Residue replacements in a minibinder for a rust fungus protein

The target is the reverse transcriptase/retrotransposon-derived protein RNase H-like domain-containing protein from Austropuccinia psidii MF-1.

Target sequence, possibly a single domain: MTVDRVKVFESLRQSLETAPLLLMPDFKLPFKLYIDSSRDGLGAELHQVHIRNDKPAEGPICFISRHIKPAEARYGASQMECLCFVWALENF

Starting minibinder: DLDAELLAAMFRVHHEAIDRPPPSEERIARKIAKLAERGIRSFRDVLDLMQGLADNNGENGEEMRQFIAQLRAALDEGKSAEEVGEIMRAFLN

Predicted complex (target, then binder):
């Protein structure tokens, strides 16, 4: 894993805080959660696939990040996805 | 009501998992009210959302799909919010 992975994530977060439009969530549709975890932090992007012209079109709902808590260091991928999902529900 | 108890159990288990103090009853009620405003009125509604997340992950979502199926089975069997909470805790251990 290259050093640039963390810097790319931080740059993307900063850019999204200043520029792009986020989708409004449609709670009747499935969510996609993209997790990027590292020794220093947890990043999550919550996306949704909206139906437009009878075709799926994916876009972002939310971008969140934080440092991993000591308790979270023990969790596997599926557990972290569930925890991030509940965390996202709290931040909607 | 049972859905309120199930949603409360979900939030409590989440706080436990990340070593946060348990949320107050007032904070839990506000979280549940916010979910209801967004059309999430039952614990099954939450499971439906989680199902969509697991299905979008394909093969990588299989463990989450099995967890969701276990929770749905518990609801179908009429298990209490405490019993469902224990299933959630077991998944996180």
């Amino acid at each position: 894993m290259t050093v640039d992975r963390v810097k790319v994530f931080e740059s993307l977060r900063q850019s999204l805080e200043t520029a792009p439009l986020l989708l409004m969530p449609d709670f009747k549709l499935p969510f996609k959660l993209y997790i990027d975890s590292s020794r220093d932090g947890l990043g999550a992007e919550l996306h949704q696939v909206h139906i437009r012209n009878d075709k799926p079109a994916e876009g972002p709902i939310c971008f969140i990040s934080r440092h991993i808590k000591p308790a979270e260091a023990r969790y596997g991928a599926s557990q972290m996805e569930c925890l991030c999902f509940v965390w996202a529900l709290e931040n909607f | 009501d049972l859905d309120a108890e199930l949603l409360a159990a979900m939030f409590r288990v989440h706080h436990e998992a990340i070593d946060r103090p348990p949320p107050s009853e007032e904070r839990i009620a506000r979280k549940i009210a916010k979910l209801a405003e967004r059309g999430i009125r039952s614990f099954r509604d939450v499971l439906d959302l989680m199902q969509g997340l697991a299905d979008n992950n394909g093969e990588n979502g299989e463990e989450m799909r099995q967890f969701i199926a276990q929770l749905r089975a518990a609801l179908d069997e009429g298990k209490s919010a405490e019993e469902v909470g224990e299933i959630m805790r077991a998944f996180l251990n």

All structures and outcomes here are computed predictions rather than measurements, and real binding may differ.

1. What does V46R/E63D do to the starting design? Binder Val46 rests against target Phe85 and Leu89, while binder Glu63 hydrogen-bonds to target Ser78. Predicted binding is far weaker, and the start remains the running best. No reliable complex emerges. A charge on a hydrophobic patch is a plausible cause, though the shorter acid may contribute.

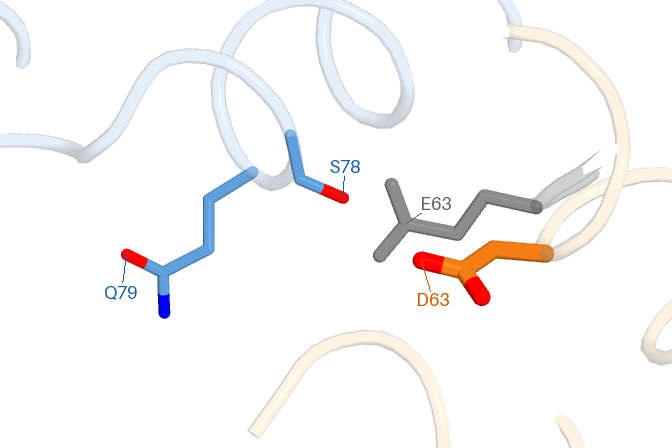
E63D near target Ser78 and Gln79, with the old side chain gray, the new one orange and target residues blue. Each close-up shows one of several predicted models, with close polar atoms joined by dashes; the discussion ignores those that don't recur across predictions.

2. How does A17K fare, given that binder Ala17, in helix 1, hydrogen-bonds through its backbone to target Tyr75? The candidate is inferior by the score and is dropped. The lysine meets target Leu83, but the backbone bond goes, as does nearby packing on target Ala71 and Glu72. The long side chain probably shifts this end of the helix.

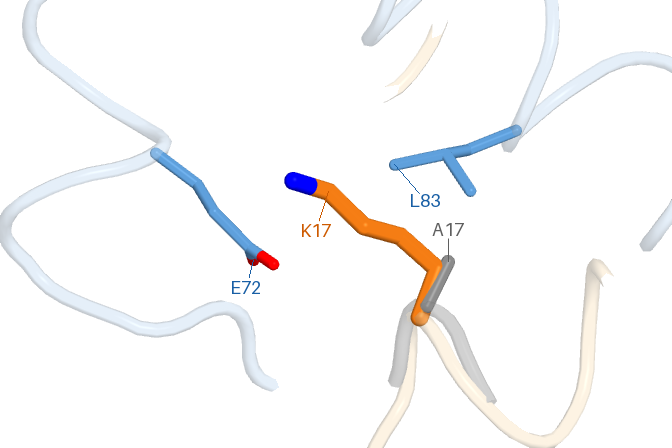
A17K near target Glu72 and Leu83, with the old binder overlaid on the new pose.

3. What about A17V/F91Q? Binder Ala17 bonds to target Tyr75, and binder Phe91, in helix 5, covers target Ser78, Gln79 and Cys82. By the model, this candidate is much less likely to bind than the running best, and its placement is uncertain. Losing the ring may leave a gap, or branched valine may strain the helix.

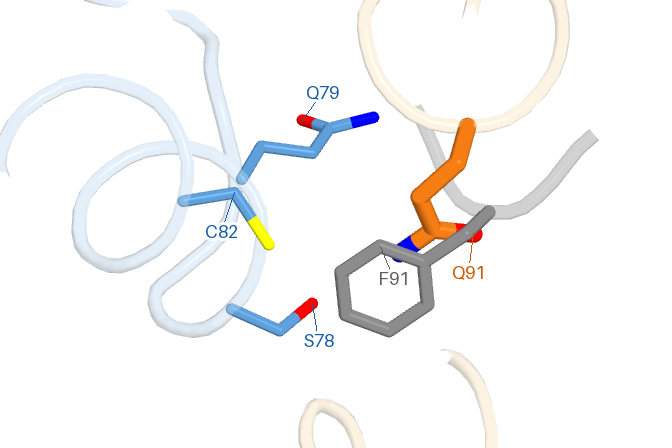
F91Q beside target Ser78, Gln79 and Cys82.

4. What happens with I18F, where binder Ile18 lies against target Lys69 and Glu72? Predicted binding is weaker, so isoleucine stays. The ring settles on target Leu83 instead, while binder Asp19 leaves target Ala71 and binder Leu92 leaves target Tyr75. The extra bulk seems to unsettle its neighbours.

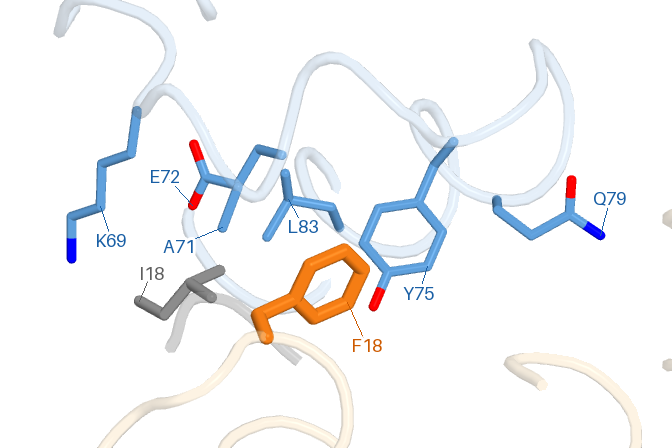
I18F among target Lys69, Ala71, Glu72, Tyr75 and Leu83.

5. How does helix 5 respond to F91L/L92E? Binder Phe91 covers target Ser78, Gln79 and Cys82, and binder Leu92 touches target Tyr75, Gln79 and Leu83. By the score, the pair is far inferior to the running best. The model finds no convincing arrangement, perhaps because a smaller side chain and a new charge cover this partly hydrophobic surface poorly.

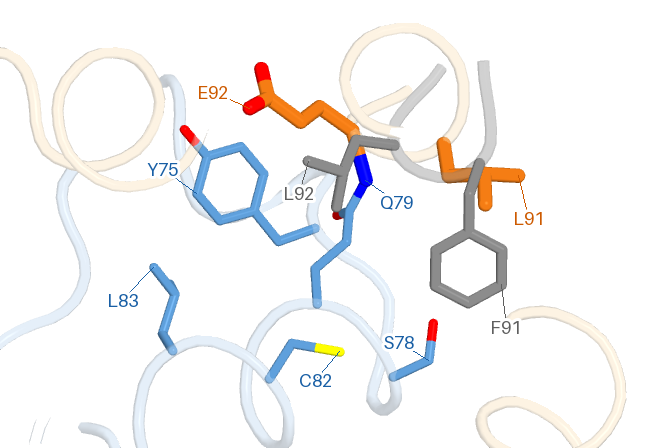
F91L/L92E facing target Tyr75, Ser78, Gln79, Cys82 and Leu83.

6. What should we expect of F11A/N60D? Binder Phe11, in helix 1, lies across target Val86 and Glu90, whereas binder Asn60 only grazes target Ser78. Predicted binding is much weaker, and neither replacement is kept. No dependable complex is found. The lost ring is the likelier cause, given its closer contact, but the added acid cannot be excluded.

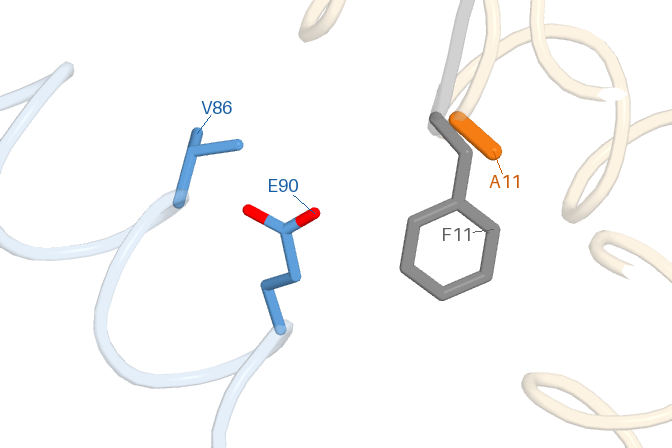
F11A opposite target Val86 and Glu90.

7. And F11E alone, replacing that same ring over target Val86 and Glu90? The model makes this candidate far less likely to bind than the running best and cannot place it reliably. Glutamate presumably gives up hydrophobic packing and may also repel target Glu90.

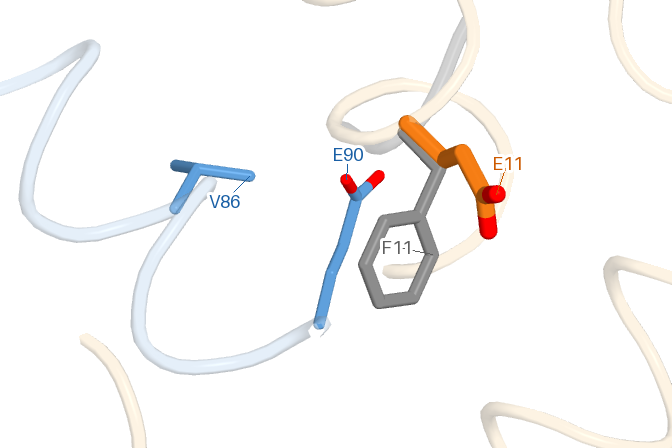
F11E by target Val86 and Glu90, with the candidate overlaid on the earlier pose.

8. What follows from L53H, where binder Leu53 reaches from a loop to target Phe85? Predicted binding is stronger, and this becomes the running best. Histidine keeps that contact, adds target Ile35 and hydrogen-bonds to target Glu81, while the backbone of binder Ala17 gains a bond to target Arg74. A polar ring appears to suit this border between hydrophobic and acidic surface.

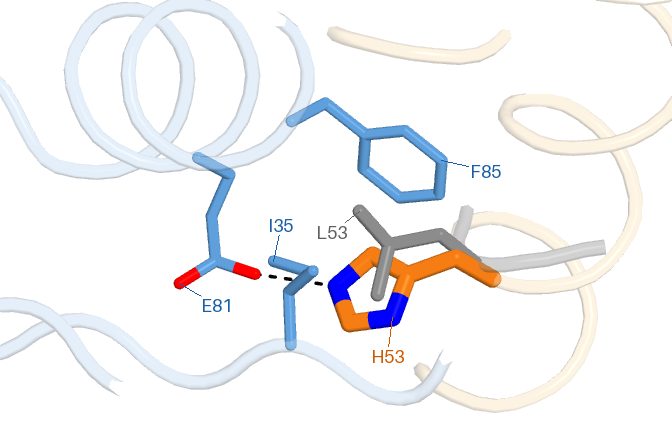
L53H with target Ile35, Glu81 and Phe85, the old binder overlaid on the new pose.

9. Where does A17L/L92E lead? The backbone of binder Ala17 now bonds to target Arg74 and Tyr75, and binder Leu92 touches target Tyr75, Gln79 and Leu83. The candidate is far inferior by the score and is set aside. Its bound position is unresolved. Crowding in helix 1 and a charge beside target Leu83 are both possible reasons.

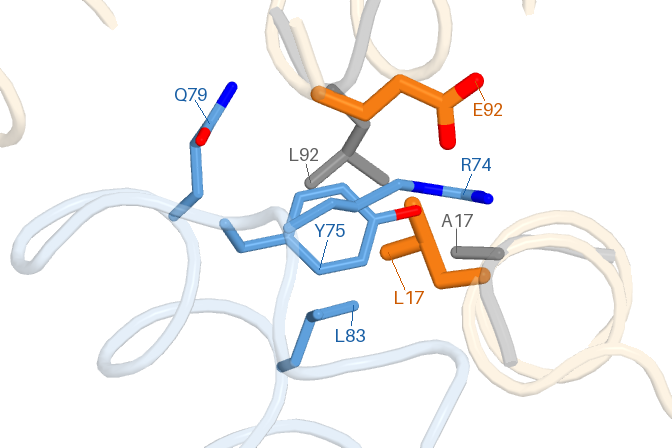
A17L/L92E overlaid on the earlier pose, with target Arg74, Tyr75, Gln79 and Leu83.

10. What is the effect of R38N/N93S? Binder Arg38, in helix 2, touches target Phe31 and bonds to the backbone of target Phe92, while binder Asn93 brushes target Gln79. Binding is less likely by the model, so the running best stands. The new asparagine hardly reaches those partners, and the serine remains peripheral. Binder Lys34 picks up target Phe92, but that may not make up for the arginine's reach.

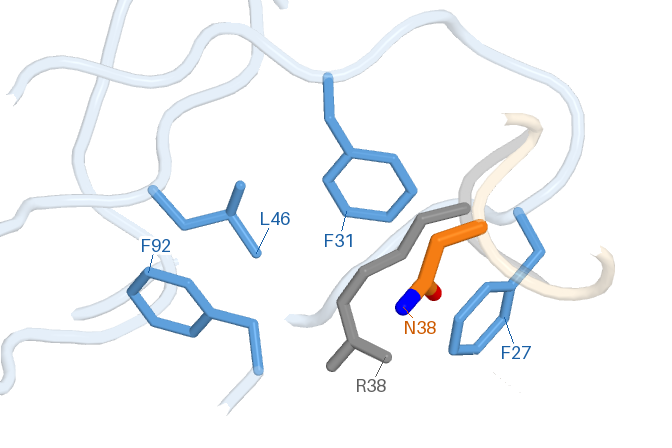
R38N near target Phe27, Phe31 and Phe92.

11. How do H14G/M50Y work out together? Binder His14 sits on target Leu83, Val86 and Trp87 and bonds to target Glu90, while Met50, in the binder's strand, touches target Phe85. Predicted binding is far weaker, and both are discarded. Tyrosine adds packing on target Ile35 and Cys82 and bonds to the target backbone, but glycine makes little contact and binder His53 loses its bond to target Glu81. A gap beside a loosened helix 1 may outweigh the gains.

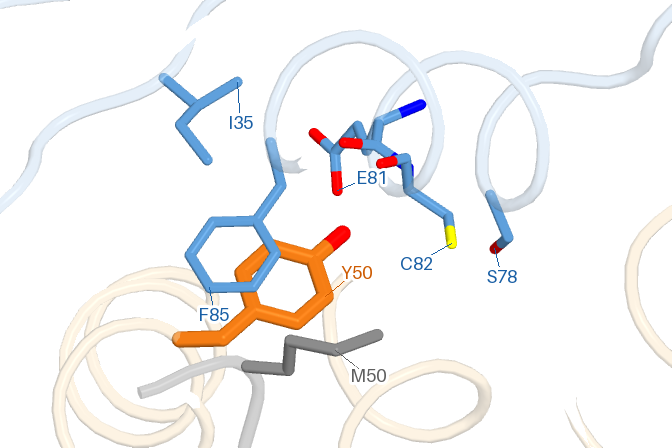
M50Y among target Ile35, Glu81, Cys82 and Phe85.

12. What of M50F/N60G, with binder Met50 on target Phe85 and binder Asn60 just skimming target Ser78? This candidate is superior by the score and takes over as the running best. Phenylalanine touches both Cys82 and Phe85 of the target, while glycine stays marginal. The ring probably fills this hydrophobic site more fully, although neither replacement is tested alone.

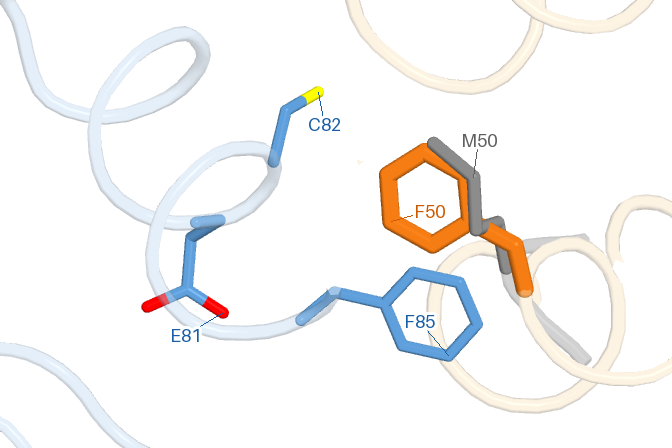
M50F beside target Glu81, Cys82 and Phe85.

13. Which way does A17G/F67Y go? Binder Ala17 bonds to target Arg74 and Tyr75, and binder Phe67, in helix 4, rests on target Cys82. Predicted binding is weaker than for the running best. Glycine keeps the backbone bonds, but tyrosine scarcely meets target Cys82. The hydroxyl may fit poorly there, or glycine may make helix 1 too flexible.

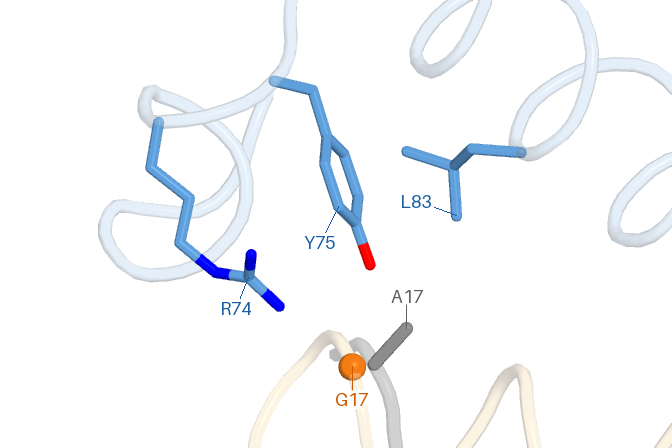
A17G with target Arg74, Tyr75 and Leu83.

14. What comes of E37R/A54P, when binder Glu37 only brushes target Phe27 and binder Ala54 has no lasting target contact? By the model, the candidate is more likely to bind, and it becomes the running best. Neither new residue engages the target further, so their contacts do not explain the gain. Elsewhere, binder Ile18, Lys34 and Leu49 pick up target Leu83, Glu90 and Phe31 respectively, while binder His14 loses target Trp87 and Glu90.

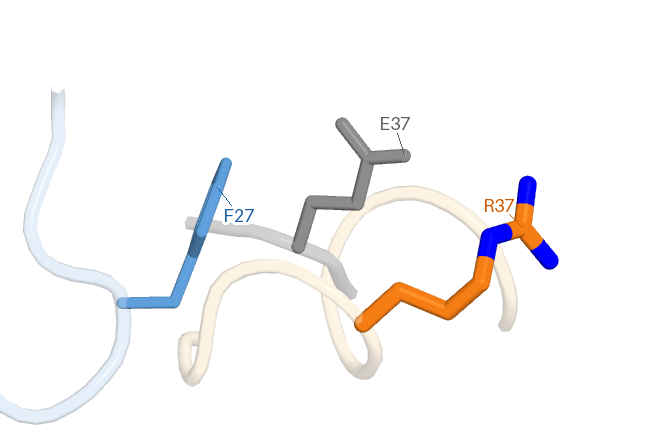
E37R near target Phe27.

15. How does G52Y/E63D compare? Binder Gly52 lightly touches target Tyr34 and Ile35, and binder Glu63 both rests on and bonds to target Ser78. It is far inferior by the score and goes no further. Aspartate keeps the bond without the packing, tyrosine only grazes target Tyr34, and contacts around binder helix 1 fall away. Added bulk in the strand or the shorter acid might shift the binder.

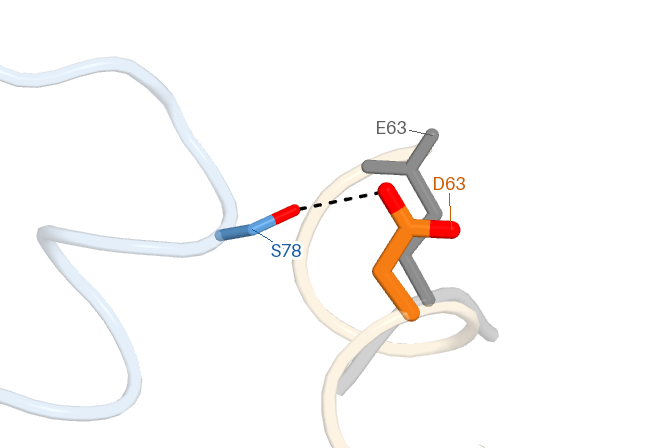
E63D next to target Ser78.

16. What does A17G/K34L bring? Binder Ala17 bonds to target Arg74 and Tyr75, and binder Lys34 to the backbone of target Glu90. Predicted binding is much weaker, leaving the running best unchanged. Glycine retains only the bond to target Tyr75, leucine has no stable partner, and binder Arg20 comes close to target Lys69. Lost hydrogen bonds and repulsion between like charges may both contribute.

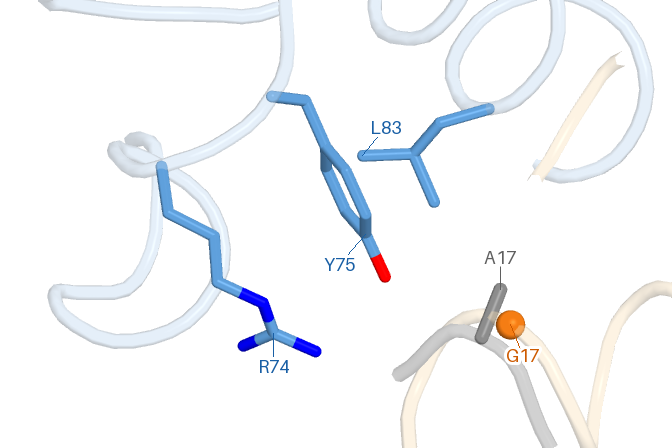
A17G beside target Arg74, Tyr75 and Leu83.

17. What happens under E16N/Q51L? Binder Glu16 grazes target Arg74, while binder Gln51 lies along target Lys32, Leu33 and Tyr34 and pairs backbone to backbone with target Leu33 and Ile35. The model rates binding as far less likely, and the pair is rejected. No trustworthy complex remains to show why. Leucine could make the same backbone bonds, so one or both original side chains presumably matter.

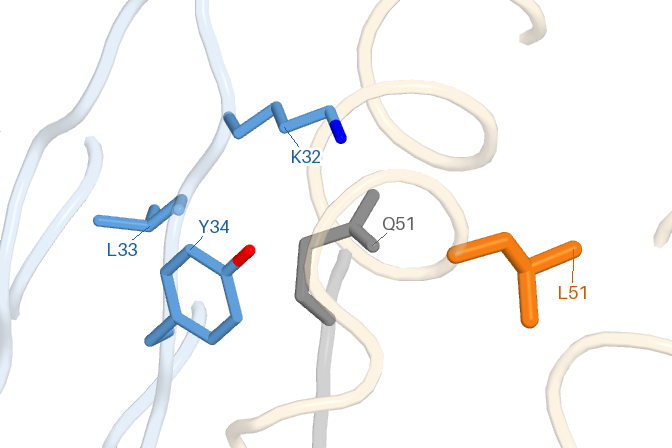
Q51L overlaid on the earlier pose, with target Lys32, Leu33 and Tyr34.

18. How does M10K turn out, given that binder Met10 lies against target Val86 and Leu89? By the score it is far inferior, so methionine stays. The model cannot settle on a complex. Lysine is similarly long and flexible, but its charge is probably costly to bury against these hydrophobic residues.

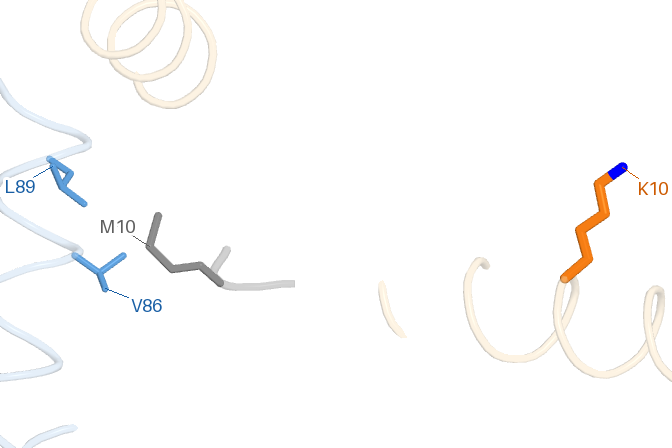
M10K overlaid on the earlier pose, with target Val86 and Leu89.

The overall best is candidate 14, which carries E37R/M50F/L53H/A54P/N60G and has far stronger predicted binding than the start.

Final sequence: DLDAELLAAMFRVHHEAIDRPPPSEERIARKIAKLARRGIRSFRDVLDLFQGHPDNNGEGGEEMRQFIAQLRAALDEGKSAEEVGEIMRAFLN

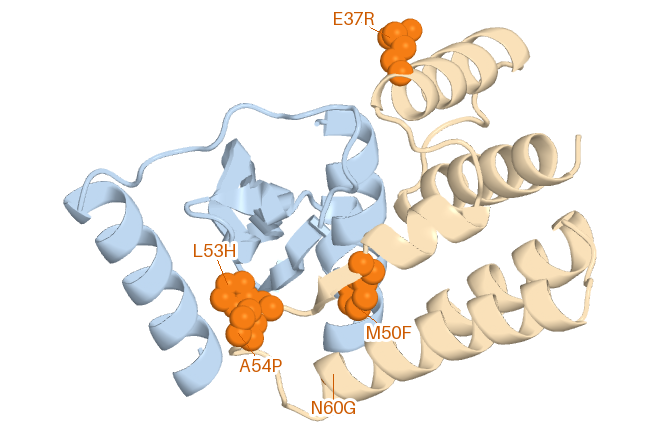
The whole final complex, with the target pale blue, the binder pale orange and side chains that differ from the start as orange spheres.

So what does this target want from a binder? The predictions favor hydrophobic cover for the target helix bearing Cys82, Leu83, Phe85, Val86 and Leu89. The binder supplies it through Met10, Phe11, Ile18, Leu35, Val46, Leu49, Phe50, Met64, Phe67, Phe91 and Leu92, helped by the ring of His14. Single replacements support keeping binder Met10, Phe11, Ile18 and the small Ala17; the case for the other hydrophobic positions rests on paired replacements or on contacts alone.

Around that core, the predictions favor hydrogen bonds. The binder backbone at Leu49, Gln51 and His53 pairs with the target strand at Leu33 and Ile35. Histidine is preferred to leucine at binder position 53, although in the final complex it is binder Asn56 that bonds to target Glu81. Long, charged side chains serve at the rim, where binder Lys31 and Lys34 reach target Glu90, binder Arg38 the backbone of target Phe92, and binder Glu63 target Ser78.

The predictions disfavor lysine at binder positions 10 and 17, glutamate at 11 and phenylalanine at 18. Less certainly, since these come in pairs, they also disfavor charges at binder positions 46 and 92, glycine at 14 or 17, loss of the ring at 91, and shorter side chains at 34, 38 and 63.